The target is an HNH nuclease domain-containing protein.

Target sequence: MKLSKTENLKFRQFLAYEYPVCQICGKAPSDDAHHVRYGCYGADKDDRKQIAVCRACHDWCHDHKHESIEKYEELADENWAEYEASL

Starting nanobody, numbered sequentially along the chain: QWQLVESGGGLVQAGGSLRLSCTASGFTVSDYVMGWYRQTAGNEREWVAFIRRDDRTLYADSVKGRFTISRDNAKNTVYLQMNSLKPEDTAVYYCATRPPAEDWPRMYWGQGTPVTVSS

Computed backbone of the complex, before any changes:
Amino acid sequence: MKLSKTENLKFRQFLAYEYPVCQICGKAPSDDAHHVRYGCYGADKDDRKQIAVCRACHDWCHDHKHESIEKYEELADENWAEYEASL
Amino acid sequence: QWQLVESGGGLVQAGGSLRLSCTASGFTVSDYVMGWYRQTAGNEREWVAFIRRDDRTLYADSVKGRFTISRDNAKNTVYLQMNSLKPEDTAVYYCATRPPAEDWPRMYWGQGTPVTVSS
């Protein structure tokens, strides 16, 4: 699922201001959003499935794709549900 | 323009309590997520607690049940009540928030208030 540029910026801002701490390590400030889900073609990433992460945990997710999807897809879905409730 | 001033740190014996204060100027604390971080020498700052604009609170596992974050909007102040203190809680405590930004905002920090918990 792809959001428009404006919709994605709104969701990113929601993540940044509502989750100021990395959702993986729970220690460092969040400094980017990470897309948890990739489709079977890699181009099928879902803009609704994002988590707020620090740089180190973002790098870990890229190095451990399958494990990160299994661990954090539910968290990404919870983030989107919270965002929708805030609209 | 924005300023965060922490106070209330000091020396306390294990099992004791302290209340940290963070008074803001240049913005209204209820309009932003406010939080506390702490740092020991040679380590990166680590998150302790934050309070959201809707007053929901979240805590690091290491402080859950012992620390309480709160906000007094009339005084434009955020508090961290620290109970059942342990030597492991010894650190410089920083108040923090995120100013407006075009994309992903950076953390804005106070100067910190040192807390020492003796055994």

The structures and binding effects described here may be plausible, but all are computed and none is measured.

The first mutant, A101D+E102W in CDR3, ranks lower than the starting design, which remains the current lead. D101 keeps alanine's backbone hydrogen bonds to target Q13 and Y17. W102 loses the backbone bond that glutamate makes to target Q13 and only grazes that residue and L9, so its bulk seems to add little.

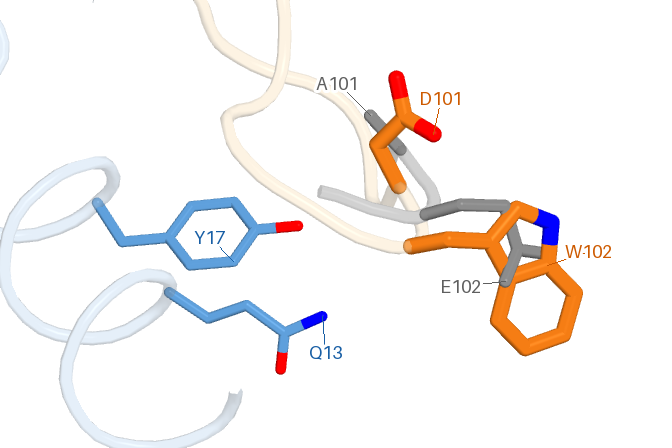
A101D+E102W beside target Q13 and Y17, with old side chains in gray, new ones in orange and target residues in blue. Here and below, any dashes link polar atoms that lie close in one sampled model; the description keeps to bonds found in a majority of the models.

D55G+P99L is a predicted loss. Position 55, in CDR2, has no stable contact with the target as either residue. In CDR3, the backbone hydrogen bond from P99 to target Y17 gives way to a faint touch from leucine, though either swap could be responsible for the result.

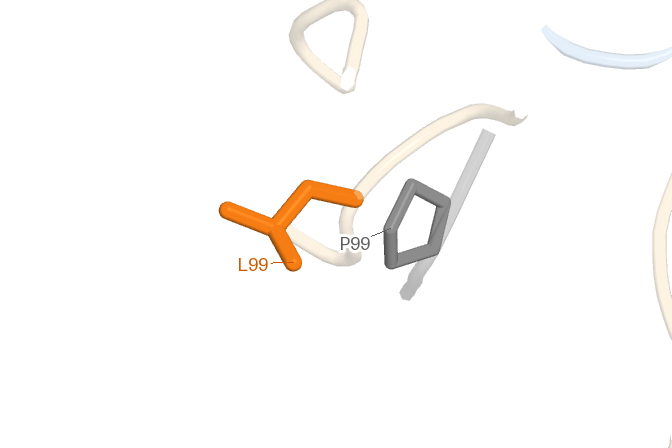
P99L, with no target residue near enough to be drawn.

V33M, in CDR1, outperforms the current lead in silico and takes its place. Valine only brushes target Y17 and P20, whereas the longer methionine rests against P20, which plausibly improves the nonpolar fit. Elsewhere, binder R56 gains a salt bridge to target E18, and binder Y37 loses its hydrogen bond to the target's P20 backbone.

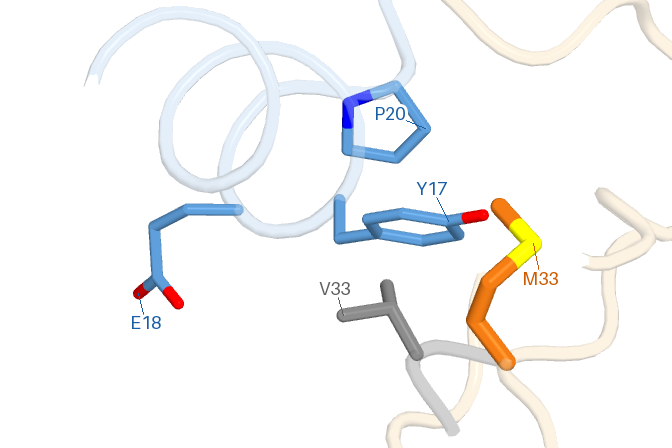
V33M with target Y17, E18 and P20.

R52T+W104Y brings a large predicted loss. In CDR2, threonine gives up arginine's salt bridge and hydrogen bond to target E18. In CDR3, W104 sits in a pocket lined by target R12, L15, A16, S30 through A33, and A52; the smaller tyrosine no longer reaches L15 or A52. Both swaps remove contacts, so the blame cannot be divided.

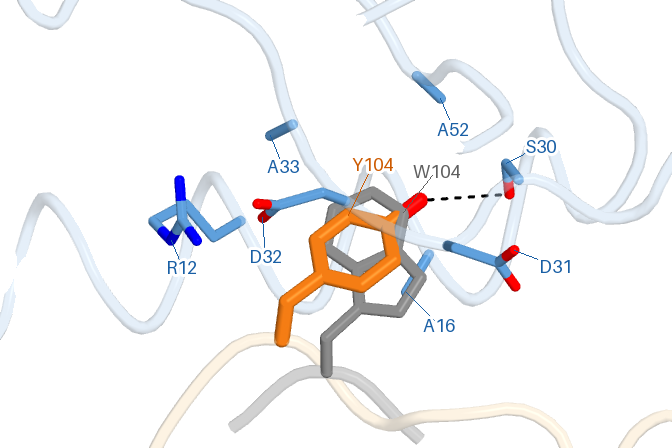
W104Y among target R12, A16, S30 through A33, and A52.

W104N alone ranks far lower. The small, polar asparagine cannot supply tryptophan's broad ring surface, and the mutant cannot be placed reliably on the target. This isolated swap suggests that W104 anchors the interface.

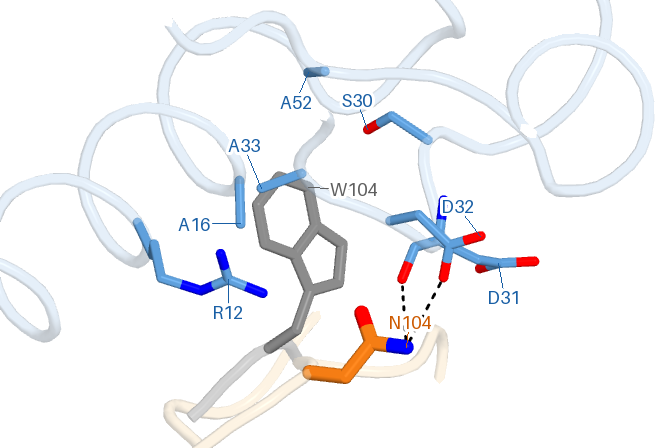
W104N with target R12, A16, S30 through A33, and A52.

M107W, in CDR3, leaves the ranking essentially unchanged and is not kept. Tryptophan preserves methionine's contact with target P29, adds P20 and hydrogen-bonds to the S30 backbone. However, binder R98 and P99 lose interactions with target Y17, and binder D103 loses its bond to target Q13, so gains and losses may cancel.

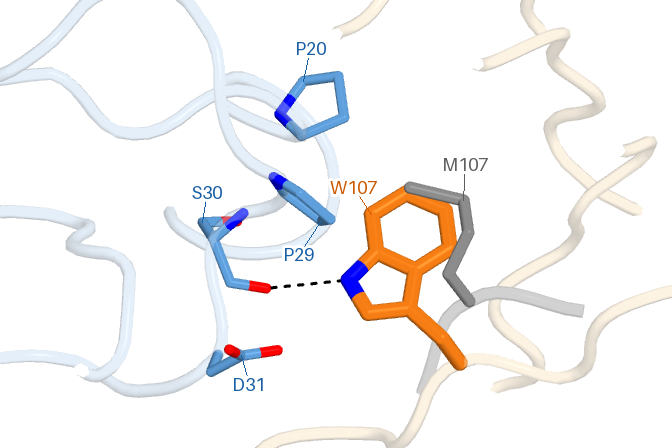
M107W near target P20, P29, S30 and D31.

M33V+R52T+D54R is a predicted gain and becomes the current lead. In CDR2, D54 has no lasting contact, but R54 forms a salt bridge with target E82 and lies against S86. T52 still touches target E18 without arginine's salt bridge, and the restored V33 meets target Y17 and P20. Putting a positive charge near target glutamates is an attractive explanation, although this mutant does not isolate it.

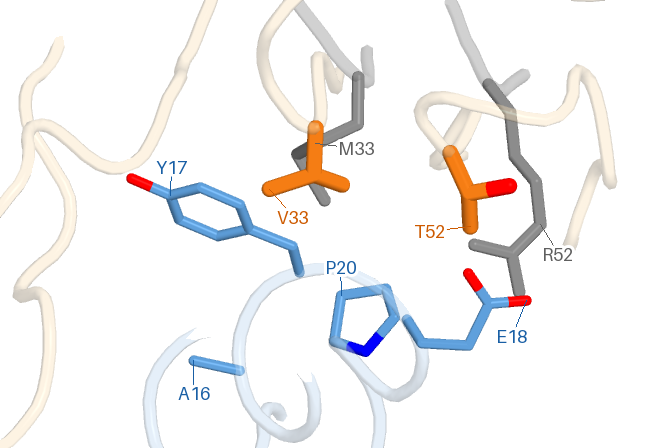
R52T and M33V with target A16, Y17, E18 and P20.

R54N+W104D is expected to hurt greatly. No dependable bound arrangement emerges, so there are no new contacts to inspect. The swaps remove both the charge that pairs with target E82 and the ring that fills the pocket. An aspartate would also be poorly suited to lie beside target D31 and D32.

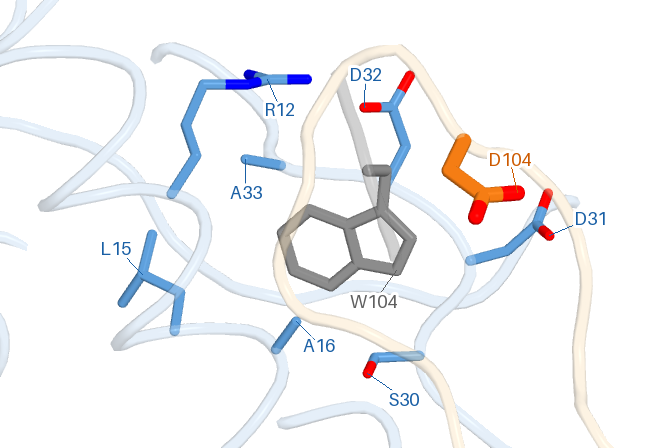
W104D laid onto the earlier design's pose, with target R12, L15, A16 and S30 through A33.

With R98K in CDR3, the prediction holds about level, and arginine stays. Lysine retains the contact and backbone hydrogen bond with target Y17 but drops the hydrogen bonds to target S30. In this setting those bonds appear dispensable, at least when a long, positive side chain remains.

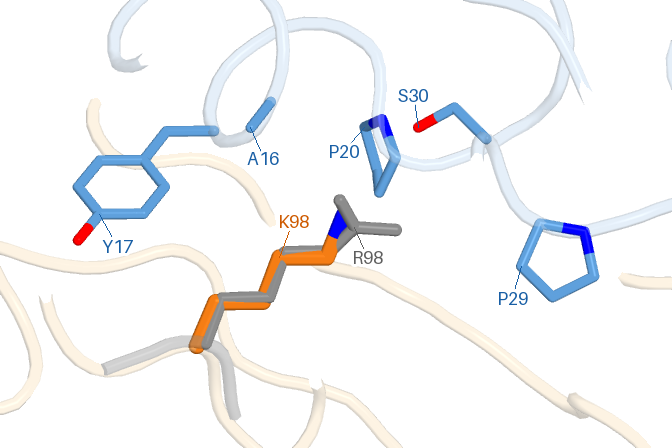
R98K amid target A16, Y17, P20, P29 and S30.

R53F+P99E ranks higher, and both swaps pass into the current lead. In CDR2, R53 leans only on target Y17, whereas phenylalanine lies against F14, Y17 and E18 and adds a backbone-to-backbone hydrogen bond with Y17. Binder T52 also gains a hydrogen bond to target E18. Position 99 hardly meets the target before or after, which makes the aromatic ring the likelier contributor without proving it.

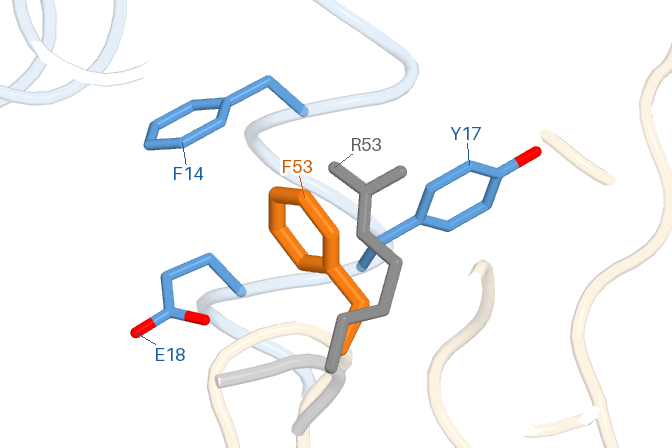
R53F beside target F14, Y17 and E18.

F53Y+R54D underperforms by a wide margin in silico. Tyrosine hydrogen-bonds to target E18 but loses phenylalanine's snug fit against the helix. D54 forfeits the salt bridge to target E82 and puts a negative charge close to E18. Lost packing and charge repulsion could both contribute.

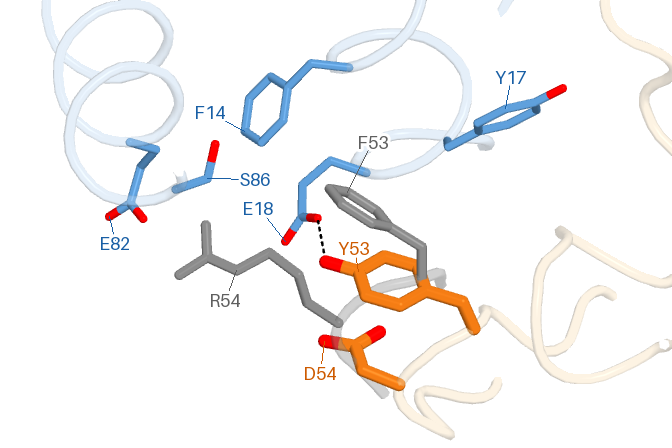
F53Y+R54D with target F14, Y17, E18, E82 and S86.

For R56K+L58F+W104H, the predicted loss is large. In CDR2, lysine loses arginine's salt bridge and hydrogen bond to target E18, while F58 covers target P20 and V21 much as leucine does. H104 trades tryptophan's pocket contacts for a hydrogen bond to target D31. That fits the earlier swaps at 104, though the other changes may add to the cost.

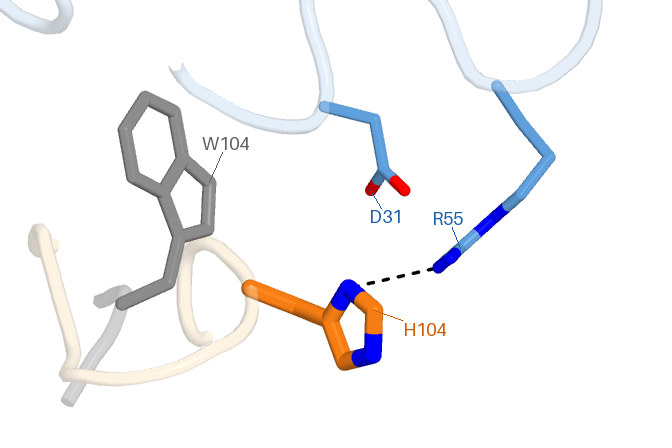
W104H with target D31 and R55, the old binder laid onto the new pose.

T52K+F53R+R54D ranks far below the current lead. K52 gains a salt bridge to target E18, but neither R53 nor D54 keeps a stable hold on the target, and binder Y32 and V33 lose contact with target Y17. The new ion pair apparently cannot replace the aromatic packing and the link to target E82.

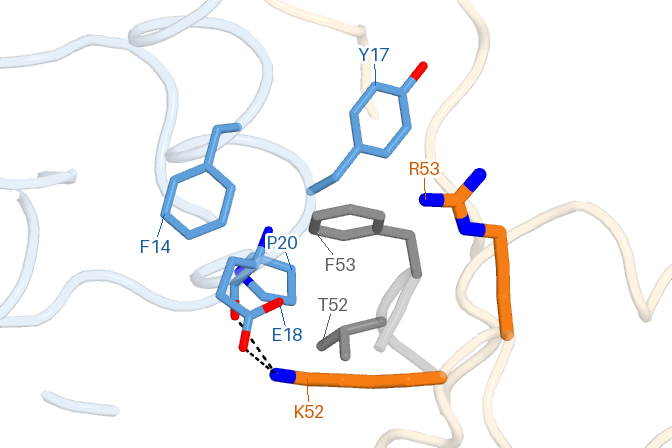
T52K and F53R near target F14, Y17, E18 and P20.

E102D+D103K, in CDR3, makes little predicted difference and is set aside. Position 102 only skims target L9 either way. K103 loses aspartate's salt bridge to target R12, but it also removes a negative charge from beside target D32, so the effects may offset each other.

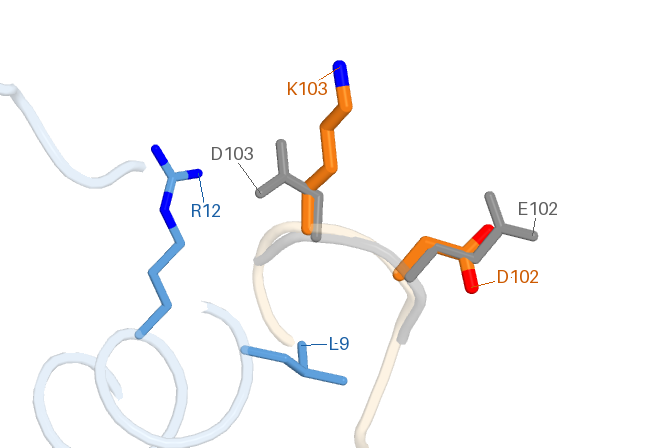
E102D+D103K with target L9 and R12.

P105E, also in CDR3, is expected to hurt. Proline nestles against target Q13, A16 and Y17, whereas glutamate makes no persistent contact. Binder R98 also lets go of target P20, and the salt bridge from binder D103 to target R12 disappears. A charged side chain seems a poor substitute for a nonpolar ring here.

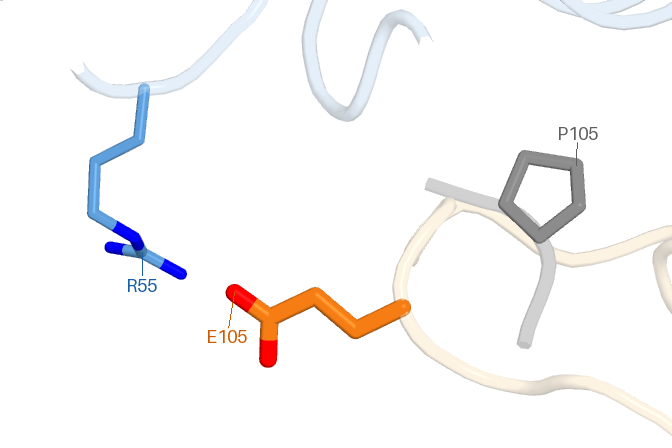
P105E with target R55, the old binder laid onto the new pose.

P100L+P105F ranks about even, so the current lead keeps both CDR3 prolines. L100 settles against target R12 and Q13, where proline has only glancing contacts. F105 keeps target A16, exchanges Q13 and Y17 for S30 through A33, and forms a backbone hydrogen bond with D31. Meanwhile binder W104 loses target L15 and binder R98 loses target P20, suggesting that contact is redistributed more than improved.

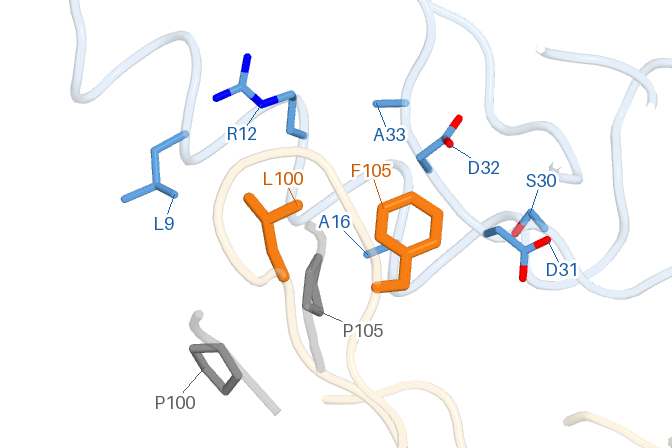
P100L+P105F among target L9, R12, A16 and S30 through A33.

F50L+R98K produces a steep predicted loss. In CDR2, leucine holds on to target P20 but not V21. K98 keeps a hydrogen bond to the target's S30 backbone while losing those to A16, P20 and the S30 side chain. The earlier neutral result for R98K casts suspicion on F50L, but R98 has different contacts in the current lead and may now matter more.

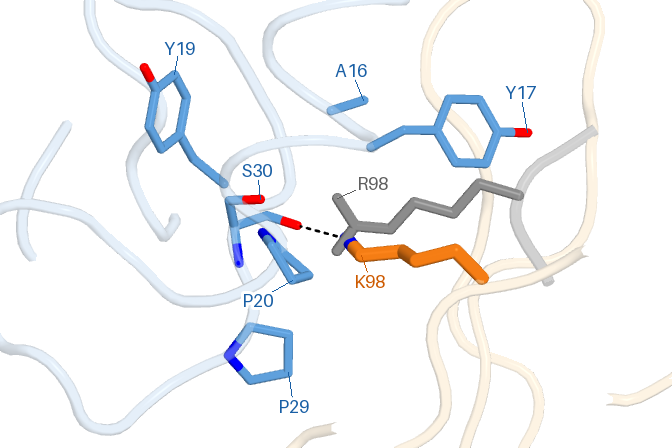
R98K with target A16, Y17, Y19, P20, P29 and S30.

P100K underperforms in silico. Lysine makes firmer contact with target Q13 than proline does, yet binder F53 loses its backbone bond to target Y17 and binder R98 separates from target P20. The local contact does not explain the loss. Since leucine is tolerated here alongside P105F, a strict need for proline does not explain it either.

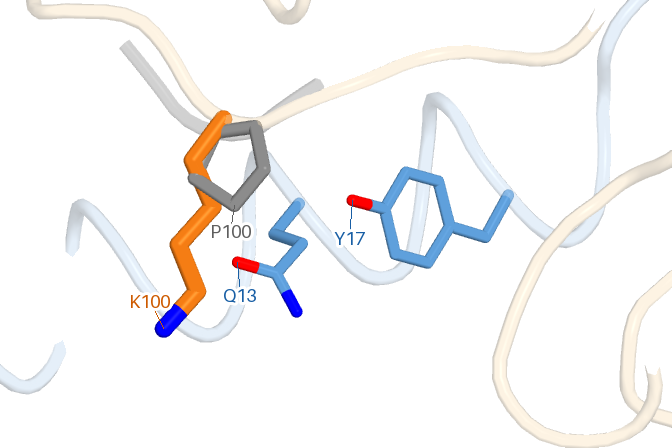
P100K beside target Q13 and Y17.

F53M+R98I ranks much lower. Methionine touches target Y17 but gives up F14, E18 and the backbone hydrogen bond. Isoleucine rests against target Y17 and P20, but its side chain cannot donate the hydrogen bonds that arginine makes to A16, P20 and S30. Either loss, or both, could account for the result.

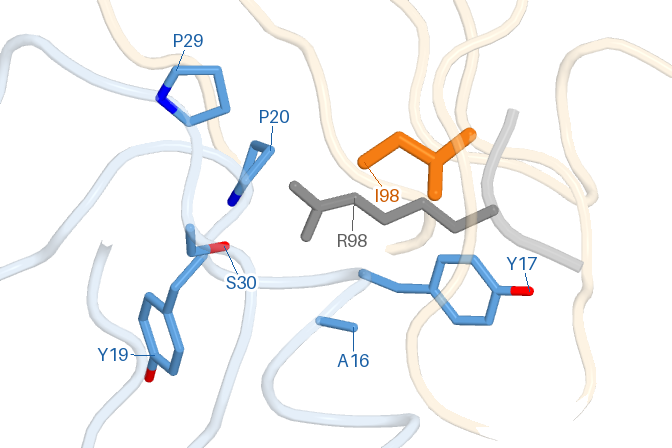
R98I amid target A16, Y17, Y19, P20, P29 and S30.

The best design overall carries R52T+R53F+D54R+P99E. It ranks far higher than the starting nanobody, and its interface is predicted with confidence.

Final sequence: QWQLVESGGGLVQAGGSLRLSCTASGFTVSDYVMGWYRQTAGNEREWVAFITFRDRTLYADSVKGRFTISRDNAKNTVYLQMNSLKPEDTAVYYCATREPAEDWPRMYWGQGTPVTVSS

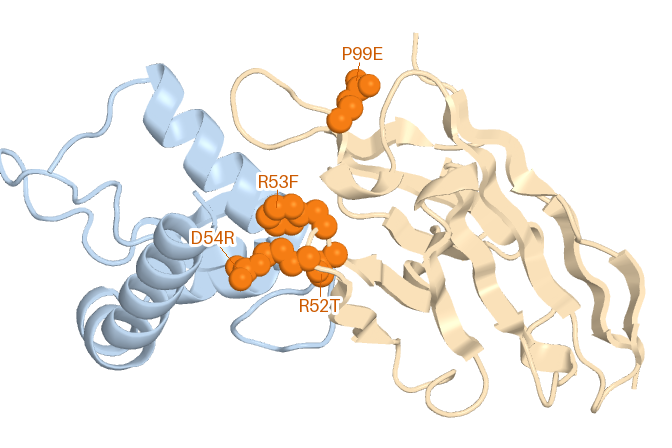
The whole final complex, with the target in pale blue, the binder in pale orange and side chains that differ from the start as orange spheres.

Against this target, the predictions favor tryptophan at binder position 104, filling the pocket formed by target L15, A16, S30 through A33, and A52. Every mutant that replaces it ranks far lower. Nearby, they favor a long, positive hydrogen-bond donor at 98, with arginine the safer choice, and a nonpolar ring such as proline at 105.

In CDR2, the favored pattern is phenylalanine at 53 against target F14, Y17 and E18, with arginines at 54 and 56 pairing with target E82 and E18, respectively. Binder T52 adds a hydrogen bond to that same E18. Binder V33, Y37, W47, F50 and L58 together cover the nonpolar patch of target P20, V21 and P29. These preferences rest largely on combined swaps and modelled contacts, so they are less certain individually.

The predictions disfavor smaller or more polar residues at binder position 104, glutamate at 105 and lysine at 100. They also disfavor combinations that put aspartate at 54, replace F53 or shrink F50. Positions 102, 103 and 107 tolerate some swaps, but none tried there brings a predicted gain.